Scientist: The target is the SH2 domain of Drosophila transcription elongation factor SPT6: IYARRVIAHPSFFNKSYAEVVAMLAEADQGEVALRPSSKSKDHLTATWKVADDIFQHIDVREEGKENDFSLGRSLWIGTEEFEDLDEIIARHIMPMALAARELIQYKYYKPN

The starting binder is this antibody Fv: VH: EVTLKESGPALVKPTQTLTLTCTFSGFSLTKNHEGVGWIRQPPGKALEWLANIWGDDEKYYNPSLKNRLTISKDTSKNQVVLTMTNMDPVDTATYYCARISFRYLFVWGQGTMVTVSS VL: DIQMTQSPSSLSASVGDRVTITCLASEDINNFLAWYQQKPGKAPKLLIYALMFLQSGVPSRFSGSGSGTDYTLTISSLQPEDFATYYCQQGYSYPWTFGGGTKVEIK

Co-folded model of the target and the binder:
């Protein structure tokens, strides 16, 4: 059961978990898709591609929504506050994606 | 959904060869960063890595058991087979297979208990 | 071979406590570390891969940190369902090796 949202952002999609994972399977490492949470109308999920067949799903809590469909005025990952989706991507997801590239690739012991 | 299931004998006599089959679903064992590993755990003891096989058919074995282990795959059946020769009572353990991505064991089978005794 | 020394071997703590489990590698493993949870009679389950990344469905009270040879699993507020044995594993070099395990009991 999913709520359709009215959110204008190039990384936001009114898609299910399965549809987002299928879309990201074709994408480069580090690509992100935000979608409505299946658990709450006041939450989004940011799904990002860590590596082939590996995805991270990050819960984003919204506060100050003007209505059931709009993006909250403030966004939260755990106890950390963000002003918009660009800030979440730049300050939270991109650093994790960069670290993941260093920790997952075959650099030291498996050739190819 | 990824699942793996181990099958093989529950009881083996000393010196016999153990053959375990890992049947999996939800992924194809074709990419060089994807693999299946075997891990064992003696009762009440820690986990011990045994062997890996990768989608490109590269194989790696625990050197403490190198002369006893052989790993292979059958991609048409979604199976990985582990053979361990010259079984001894100290090899009594639960044997697990697991899906590997890169360096980590993402999904484990339920395990199969193998007892080695006369 | 890289030895993983895990401490403590067991601990007992109350619900709500902060719990810290450590893994010491015998040589630098360059953060190629995972943590697994194993409940009695069950297969291990991946908690954290690549040092600090939570596997899907793992609560945010779990976190991983460290570098070099010293690594830590932290449970920020212990819950009754966290009763289990925890294992670290290095994936840096073959043979892959596990720590000896830490059994966590809830008071």
């Amino acid at each position: 059961i999913y709520a359709r949202r009215v959110i204008a952002h190039p990384s936001f999609f009114n898609k299910s978990y399965a549809e987002v994972v299928a879309m990201l399977a074709e994408a480069d490492q580090g690509e992100v898709a935000l979608r409505p949470s299946s658990k709450s109308k006041d939450h989004l999920t940011a799904t990002w591609k860590v590596a082939d067949d590996i995805f991270q799903h990050i819960d984003v809590r919204e506060e100050g929504k003007e209505n059931d469909f709009s993006l909250g005025r403030s966004l939260w990952i755990g106890t950390e506050e963000f002003e918009d989706l660009d800030e979440i991507i730049a300050r939270h997801i991109m650093p994790m994606a960069l670290a993941a590239r260093e920790l997952i690739q075959y650099k030291y012991y498996k050739p190819n | 959904e990824v699942t793996l299931k181990e099958s093989g004998p529950a009881l083996v006599k000393p010196t016999q060869t153990l053959t375990l089959t890992c049947t999996f679903s939800g992924f194809s064992l074709t990419k060089n960063h994807e693999g299946v590993g075997w891990i064992r755990q003696p009762p009440g003891k820690a986990l011990e890595w045994l062997a890996n096989i990768w989608g490109d058919d590269e194989k790696y074995y625990n050197p403490s058991l190198k002369n006893r282990l052989t790993i292979s795959k059958d991609t048409s059946k979604n199976q990985v087979v582990l053979t361990m020769t010259n079984m001894d009572p100290v090899d009594t353990a639960t044997y697990y297979c697991a899906r590997i991505s890169f360096r980590y064991l993402f999904v484990w089978g339920q395990g199969t208990m193998v007892t080695v005794s006369s | 071979d890289i030895q993983m020394t895990q401490s403590p071997s067991s601990l007992s703590a109350s619900v709500g406590d902060r719990v810290t489990i450590t893994c010491l590698a015998s040589e630098d493993i360059n953060n190629f570390l995972a943590w697994y949870q194993q409940k009695p009679g069950k297969a291990p389950k991946l908690l954290i891969y690549a040092l600090m990344f939570l596997q899907s469905g793992v609560p945010s009270r779990f976190s991983g940190s460290g570098s070099g040879t010293d690594y830590t699993l932290t449970i920020s507020s212990l819950q009754p369902e966290d009763f289990a044995t925890y294992y670290c594993q290095q994936g840096y070099s073959y043979p892959w090796t596990f720590g000896g395990g830490t059994k966590v009991e809830i008071k």

Where do they meet?

Colleague: Binder residues carry H: or L: for the heavy or light chain, target residues have no prefix, and numbering is sequential along each chain. The light chain covers a hydrophobic patch formed by Met96, Ala100 and Leu103 on a helix, neighbouring Ile104, and the strand residues Trp48 and Ile54. The heavy chain shares Ile54 and Ile104 and reaches two loops, one bearing Asp52 and Asp53, the other Tyr106 and Tyr109. All structures and outcomes here come from computation, not experiment.

Scientist: Take H:N32S/H:F102Y. H:Asn32 in CDR-H1 grazes Tyr106, while H:Phe102 in CDR-H3 lies against Ala51, Ile54, Ile104, Gln105 and Tyr106. Is this mutant predicted to weaken or strengthen the association?

Colleague: To strengthen it, so it becomes the current lead. H:Ser32 meets Tyr109 through packing and a backbone hydrogen bond. H:Tyr102 keeps most of the ring's contacts and hydrogen-bonds to the Asp52 backbone, and elsewhere H:Asp56 pairs with Lys110. The added polar contacts probably help, though neither replacement can be credited alone.

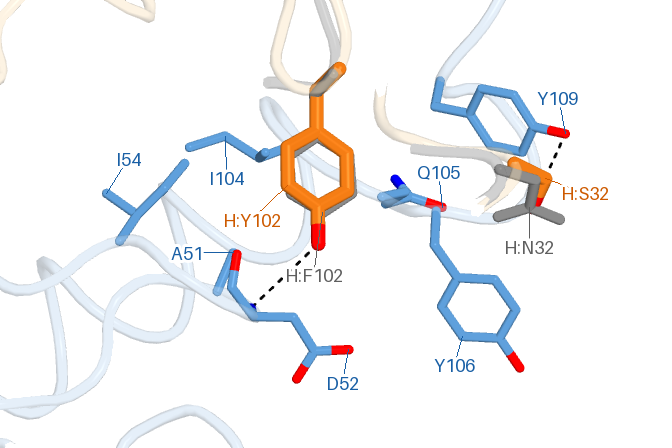
H:N32S/H:F102Y, with old side chains gray, new ones orange, and target residues, including Asp52, Ile54, Tyr106 and Tyr109, blue. Only one of the repeated predictions is pictured each time, with dashes for its possible hydrogen bonds; the text follows the consensus of the predictions, so the two can differ.

Scientist: In CDR-L3, L:Gly91 and L:Trp96 both just brush Pro111. Would L:G91I/L:W96V be considered affinity-maturing?

Colleague: No, predicted affinity stays flat, and the lead stands. L:Ile91 skims Tyr108 and L:Val96 has no lasting contact. Gains and losses elsewhere along that target loop may cancel out.

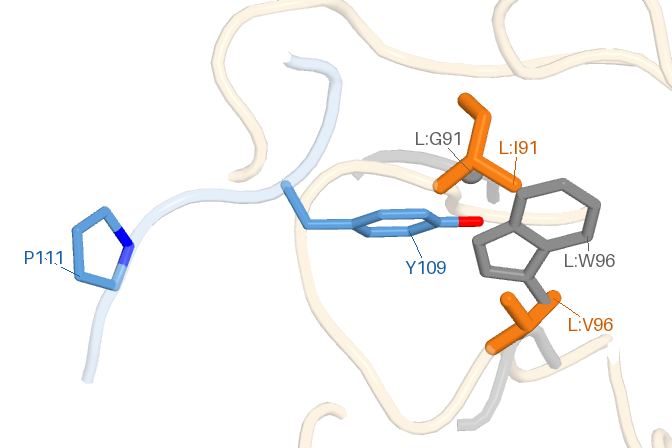
L:G91I/L:W96V beside the target's Tyr109 and Pro111.

Scientist: H:Tyr102 sits among Ala51, Ile54, Ile104, Tyr106 and Tyr109, bonded to the Asp52 backbone. Should H:Y102W be avoided?

Colleague: Yes, predicted binding drops. The mutant has no reliable placement on the target, so I can only infer that the larger indole fits poorly where a six-membered ring sits well.

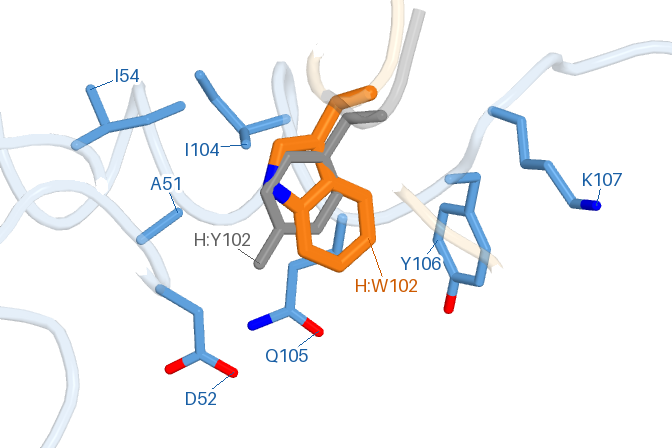
H:Y102W with the target's Ala51, Asp52, Ile54, Ile104 and Tyr106.

Scientist: L:Phe32 in CDR-L1 rests on Leu103. Is L:F32I expected to keep, gain or lose binding?

Colleague: Likely to keep it, without displacing the lead. L:Ile32 contacts Tyr109 instead, and H:Trp54 and H:Asp56 switch from Lys110 to Lys107. A hydrophobic side chain without a ring seems sufficient here.

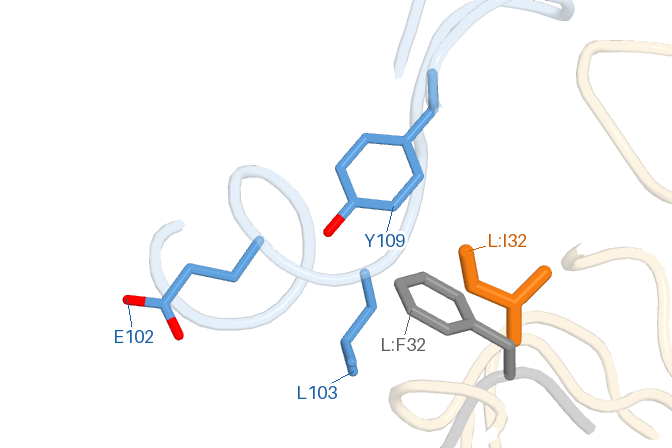
L:F32I with the target's Glu102, Leu103 and Tyr109.

Scientist: H:Arg99 in CDR-H3, salt-bridged to Asp53 at the start, only grazes it in the current lead. Tell me whether H:R99F leaves binding better or worse.

Colleague: Worse, by prediction, and the bound arrangement is uncertain. A positive charge near the acidic loop may help even without close contact, and phenylalanine cannot supply one.

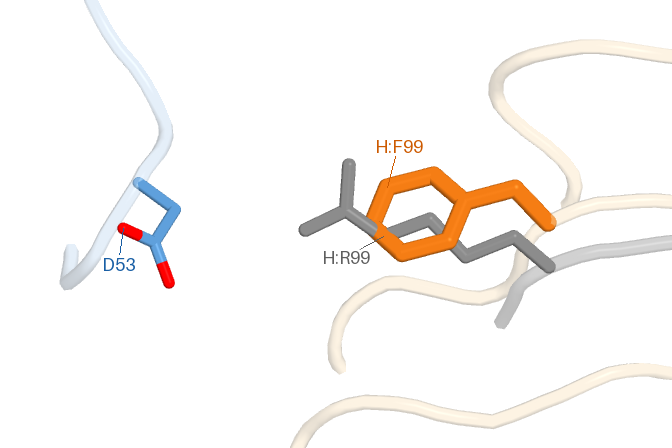
H:R99F beside the target's Asp53.

Scientist: H:H33R/H:Y102I replaces a CDR-H1 histidine lying on Tyr109 and the tyrosine against Ile54 and Ile104. Is that favourable or unfavourable for binding?

Colleague: Unfavourable in the prediction, which gives no dependable contacts. Isoleucine lacks both the ring and the hydroxyl of H:Tyr102, a plausible cost, although the arginine could also contribute.

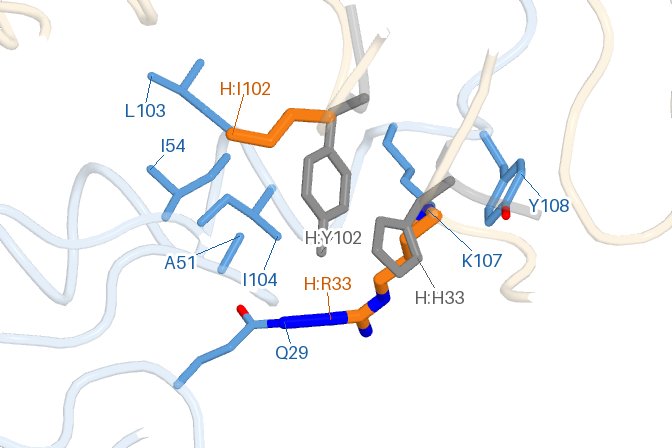
H:H33R/H:Y102I with the target's Ala51, Ile54, Ile104 and Tyr108.

Scientist: L:Tyr49 is a framework residue pressed against Ile54 and Ile104. Does L:Y49S weaken or strengthen the association?

Colleague: It is predicted to weaken it greatly, and no convincing complex emerges. Serine is probably too small and polar to cover those two isoleucines. Framework positions can matter as much as the loops.

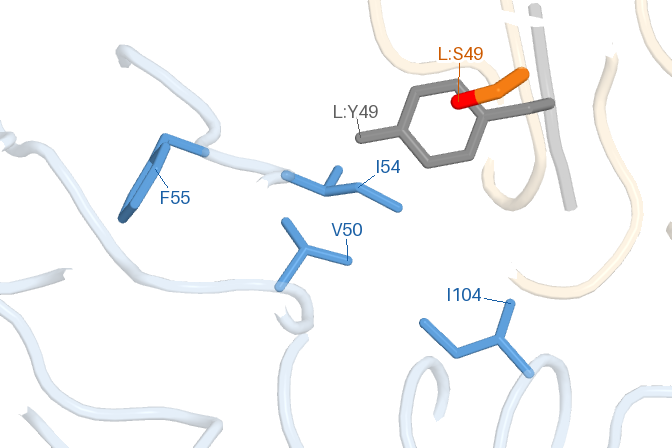
L:Y49S with the target's Val50, Ile54, Phe55 and Ile104.

Scientist: L:Asn31 in CDR-L1 leans on Leu103, and L:Gly91 lightly touches Pro111. Would L:N31W/L:G91W mature affinity?

Colleague: No, it sharply erodes predicted affinity, leaving the docking unresolved. One or both tryptophans may be too bulky. L:Gly91 gives way to isoleucine in an earlier neutral pair, so glycine itself does not seem required.

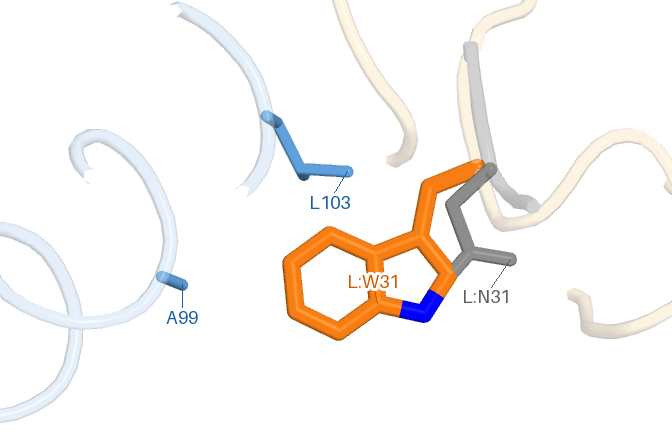
L:N31W laid onto the earlier design's pose, near the target's Ala99 and Leu103.

Scientist: L:Leu51 in CDR-L2 makes only glancing contact with Leu103. Should L:L51A be avoided?

Colleague: Not necessarily; it is predicted to be neutral, and the lead is unchanged. The alanine has no stable contact, and H:Tyr104 loses its hydrogen bond to the Leu103 backbone. Neither that bond nor the leucine seems to contribute much.

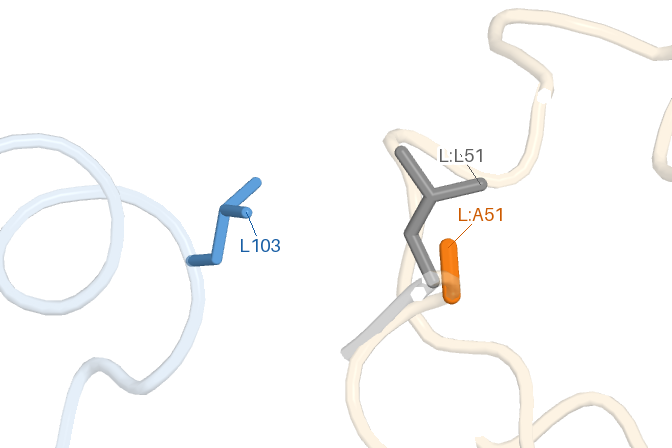
L:L51A beside the target's Leu103.

Scientist: The current lead still has that bond from H:Tyr104 in CDR-H3, while L:Tyr92 in CDR-L3 brushes Pro111. Is H:Y104A/L:Y92F expected to keep, gain or lose binding?

Colleague: Likely to lose a great deal, with no trustworthy structure to inspect. Removing a whole ring at H:Tyr104 is more drastic than removing a hydroxyl at L:Tyr92, so I suspect the former, but the pair cannot settle it.

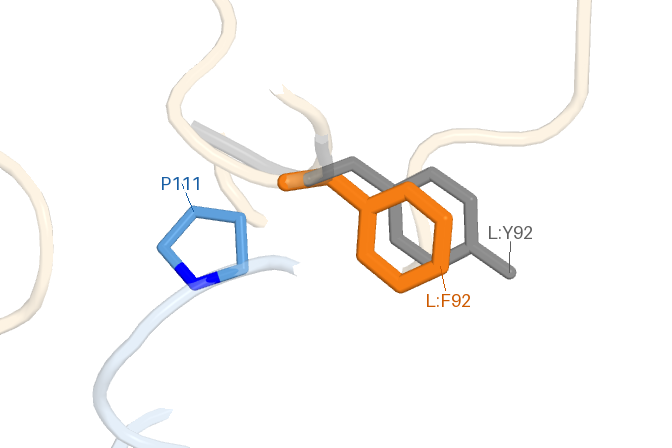
L:Y92F superimposed on the earlier design's pose, with the target's Pro111.

Scientist: H:Y104M/L:S93H changes the same tyrosine at Leu103, plus a CDR-L3 serine that skims Pro111. Is binding better or worse than in the current lead?

Colleague: Far worse, as modelled, and the binder finds no clear position. Flexible methionine may fail to replace a ring that supports CDR-H3, or the histidine may disturb CDR-L3.

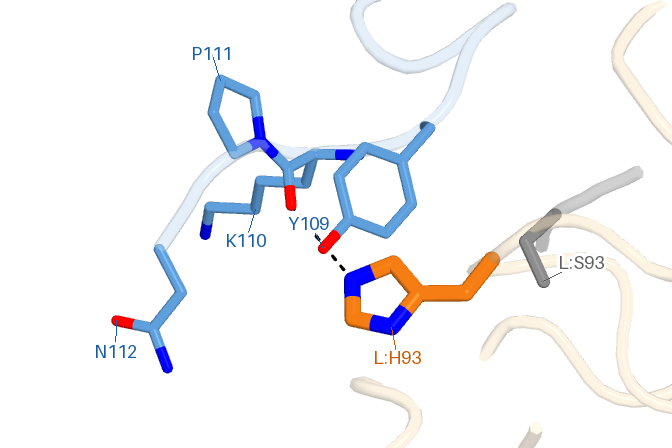
L:S93H with the target's Tyr109, Lys110, Pro111 and Asn112.

Scientist: L:Phe53 in CDR-L2 covers Trp48, Met96 and Ala100, and L:Gly91 just reaches Pro111. State whether L:F53V/L:G91F is favourable or unfavourable.

Colleague: Unfavourable for predicted binding. L:Val53 keeps Trp48 and Met96 but loses Ala100, and L:Phe91 finds no consistent partner. The binder shifts, with CDR-H2 trading Lys110 for Lys107. Thinner coverage of the helix could explain the decline, as could the new bulk in CDR-L3.

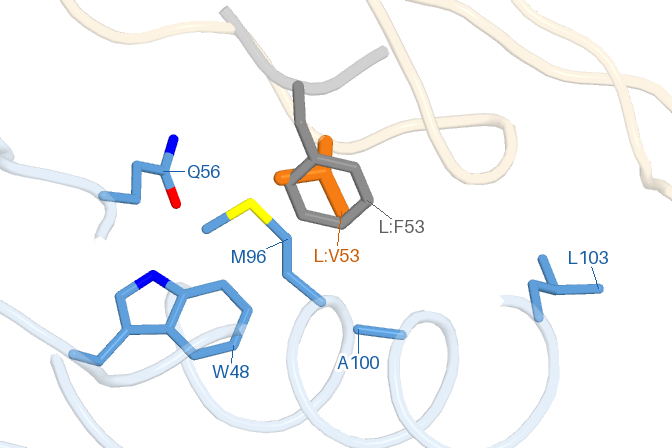
L:F53V with the target's Trp48, Gln56, Met96 and Ala100.

Scientist: H:Ser32 packs and hydrogen-bonds with Tyr109, and L:Ala50 in CDR-L2 sits against Leu103 and Ile104. Does H:S32W/L:A50W weaken or strengthen the association?

Colleague: It weakens the computed association severely, and no binding mode is well supported. Both small residues already touch the target, so there may be no room for tryptophan at one or both sites.

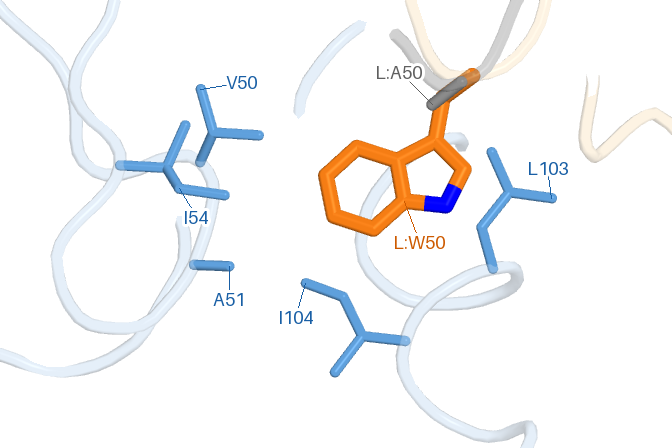
L:A50W with the target's Ala51, Ile54, Leu103 and Ile104.

Scientist: H:S32F/H:Y104G replaces that serine at Tyr109 and the tyrosine bonded to the Leu103 backbone. Would it count as affinity-maturing?

Colleague: No, predicted affinity falls steeply, and the new contacts cannot be assigned. Phenylalanine might crowd CDR-H1, while glycine might loosen CDR-H3. The mutants lacking H:Tyr104 fare very badly, but each carries a second replacement.

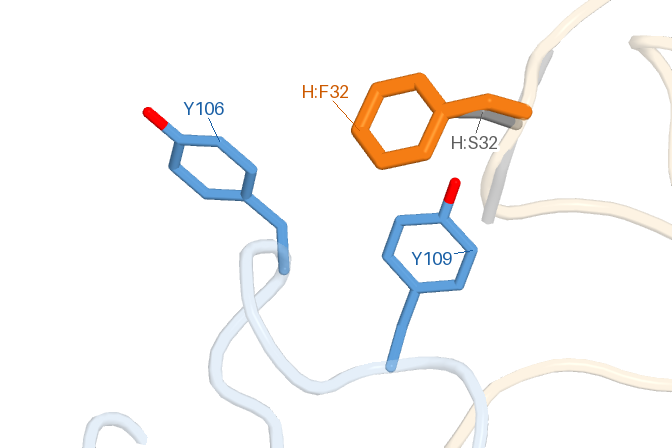
H:S32F laid onto the earlier design's pose, with the target's Tyr106 and Tyr109.

Scientist: H:Glu34 in CDR-H1 lies close to Asp53. H:Arg103 in CDR-H3 rests on Tyr109 and hydrogen-bonds to the Tyr108 backbone. Should H:E34M/H:R103G be avoided?

Colleague: No, it boosts predicted binding, and both replacements join the current lead. H:Met34 packs against Asp53, whereas H:Gly103 makes no persistent contact and H:His33 leaves Tyr109. Relieving repulsion between two carboxylates plausibly outweighs the lost contacts, though glycine may also let CDR-H3 settle differently.

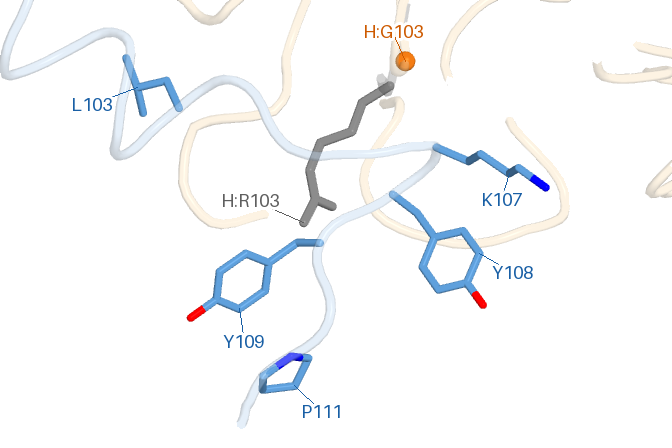
H:R103G with the target's Leu103, Lys107, Tyr108 and Tyr109.

Scientist: H:Tyr102 and L:Tyr49 both contact Ile54 and Ile104. Is H:Y102K/L:Y49R expected to keep, gain or lose binding?

Colleague: Likely to lose it heavily, with no credible docked arrangement. Putting two charged side chains against hydrophobic surface probably costs both ring packing and favourable contact with water.

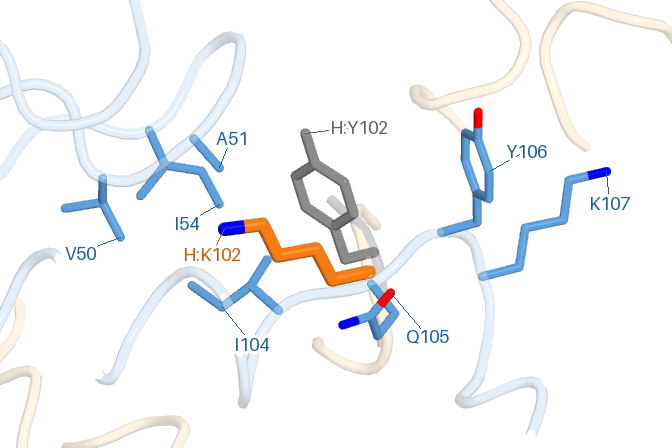
H:Y102K overlaid on the earlier design's pose, with the target's Ala51, Ile54, Ile104 and Tyr106.

Scientist: In the current lead, H:Trp54 in CDR-H2 has no regular partner, and L:Tyr92 grazes Tyr108 and Tyr109. Does H:W54Y/L:Y92M leave binding better or worse?

Colleague: Neither; predicted binding looks about equal, so the pair is not kept. Neither new side chain holds a contact, although H:Tyr102 adds packing against Asp52. Both positions seem peripheral in this lead.

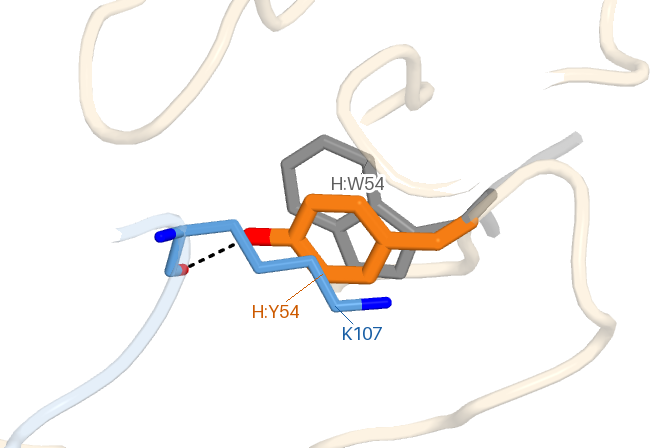
H:W54Y beside the target's Lys107.

Scientist: H:Ser101 in CDR-H3 lies against Ile54. Is H:S101L favourable or unfavourable for binding?

Colleague: Favourable, by prediction, and it enters the current lead. H:Leu101 keeps Ile54 and also reaches Asp53. A larger nonpolar side chain probably covers the isoleucine better than serine does.

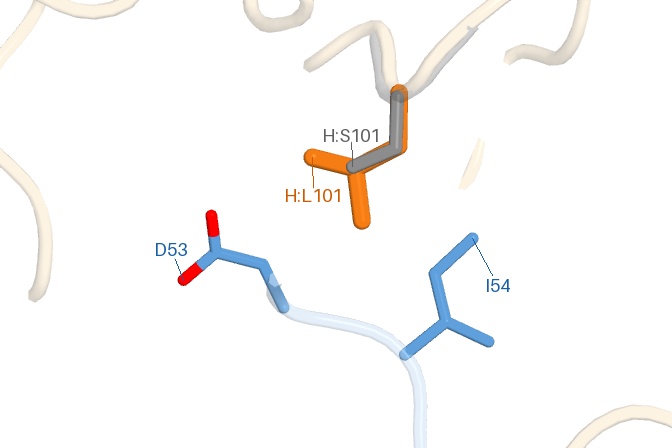
H:S101L with the target's Asp53 and Ile54.

Scientist: Which design ranks highest overall?

Colleague: The one carrying H:N32S/H:E34M/H:S101L/H:F102Y/H:R103G, with the light chain unchanged: VH: EVTLKESGPALVKPTQTLTLTCTFSGFSLTKSHMGVGWIRQPPGKALEWLANIWGDDEKYYNPSLKNRLTISKDTSKNQVVLTMTNMDPVDTATYYCARILYGYLFVWGQGTMVTVSS VL: DIQMTQSPSSLSASVGDRVTITCLASEDINNFLAWYQQKPGKAPKLLIYALMFLQSGVPSRFSGSGSGTDYTLTISSLQPEDFATYYCQQGYSYPWTFGGGTKVEIK

Its predicted binding is far better than the starting design's, though the modelled interface is only moderately confident.

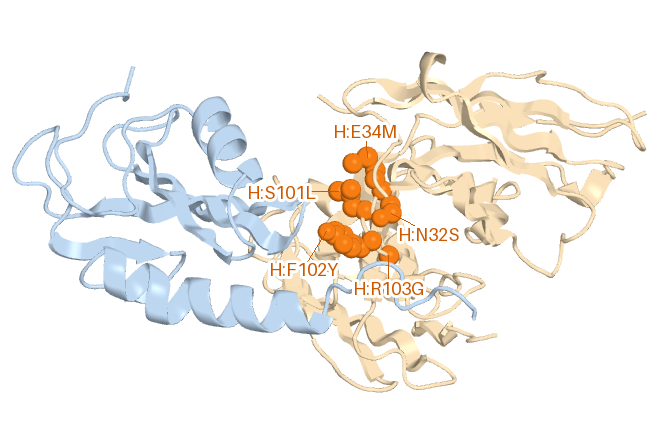
The whole final complex, with the target pale blue, the binder pale orange, and side chains that differ from the start as orange spheres.

Scientist: So what does this target want from a binder?

Colleague: The predictions favour close hydrophobic cover of Ile54 and Ile104. L:Tyr49 and H:Tyr102 lay rings on both, with H:Tyr102 also bonding to the Asp52 backbone, and H:Leu101 and H:Phe106 add to the cover of Ile54. Along the helix, the best design keeps a small L:Ala50 at Leu103 and an aromatic L:Phe53 over Met96 and Ala100, though the evidence for each comes from paired replacements.

Around Asp53 they favour positive or neutral neighbours, such as H:Lys31, H:His33, H:Met34 and H:Arg99. The loop from Lys107 to Pro111 appears more adaptable, since its partners change between similarly ranked mutants. In the best design, H:Asp56 and H:Glu58 meet its lysines and CDR-L3 aromatics meet its tyrosines.

The predictions argue most directly against cutting L:Tyr49 to serine, enlarging H:Tyr102 to tryptophan, or swapping H:Arg99 for phenylalanine. With less certainty about individual positions, they also discourage charges on the hydrophobic patch, large aromatics at H:Ser32, L:Asn31 or L:Ala50, and removal of H:Tyr104, which may serve mainly to hold CDR-H3 in shape.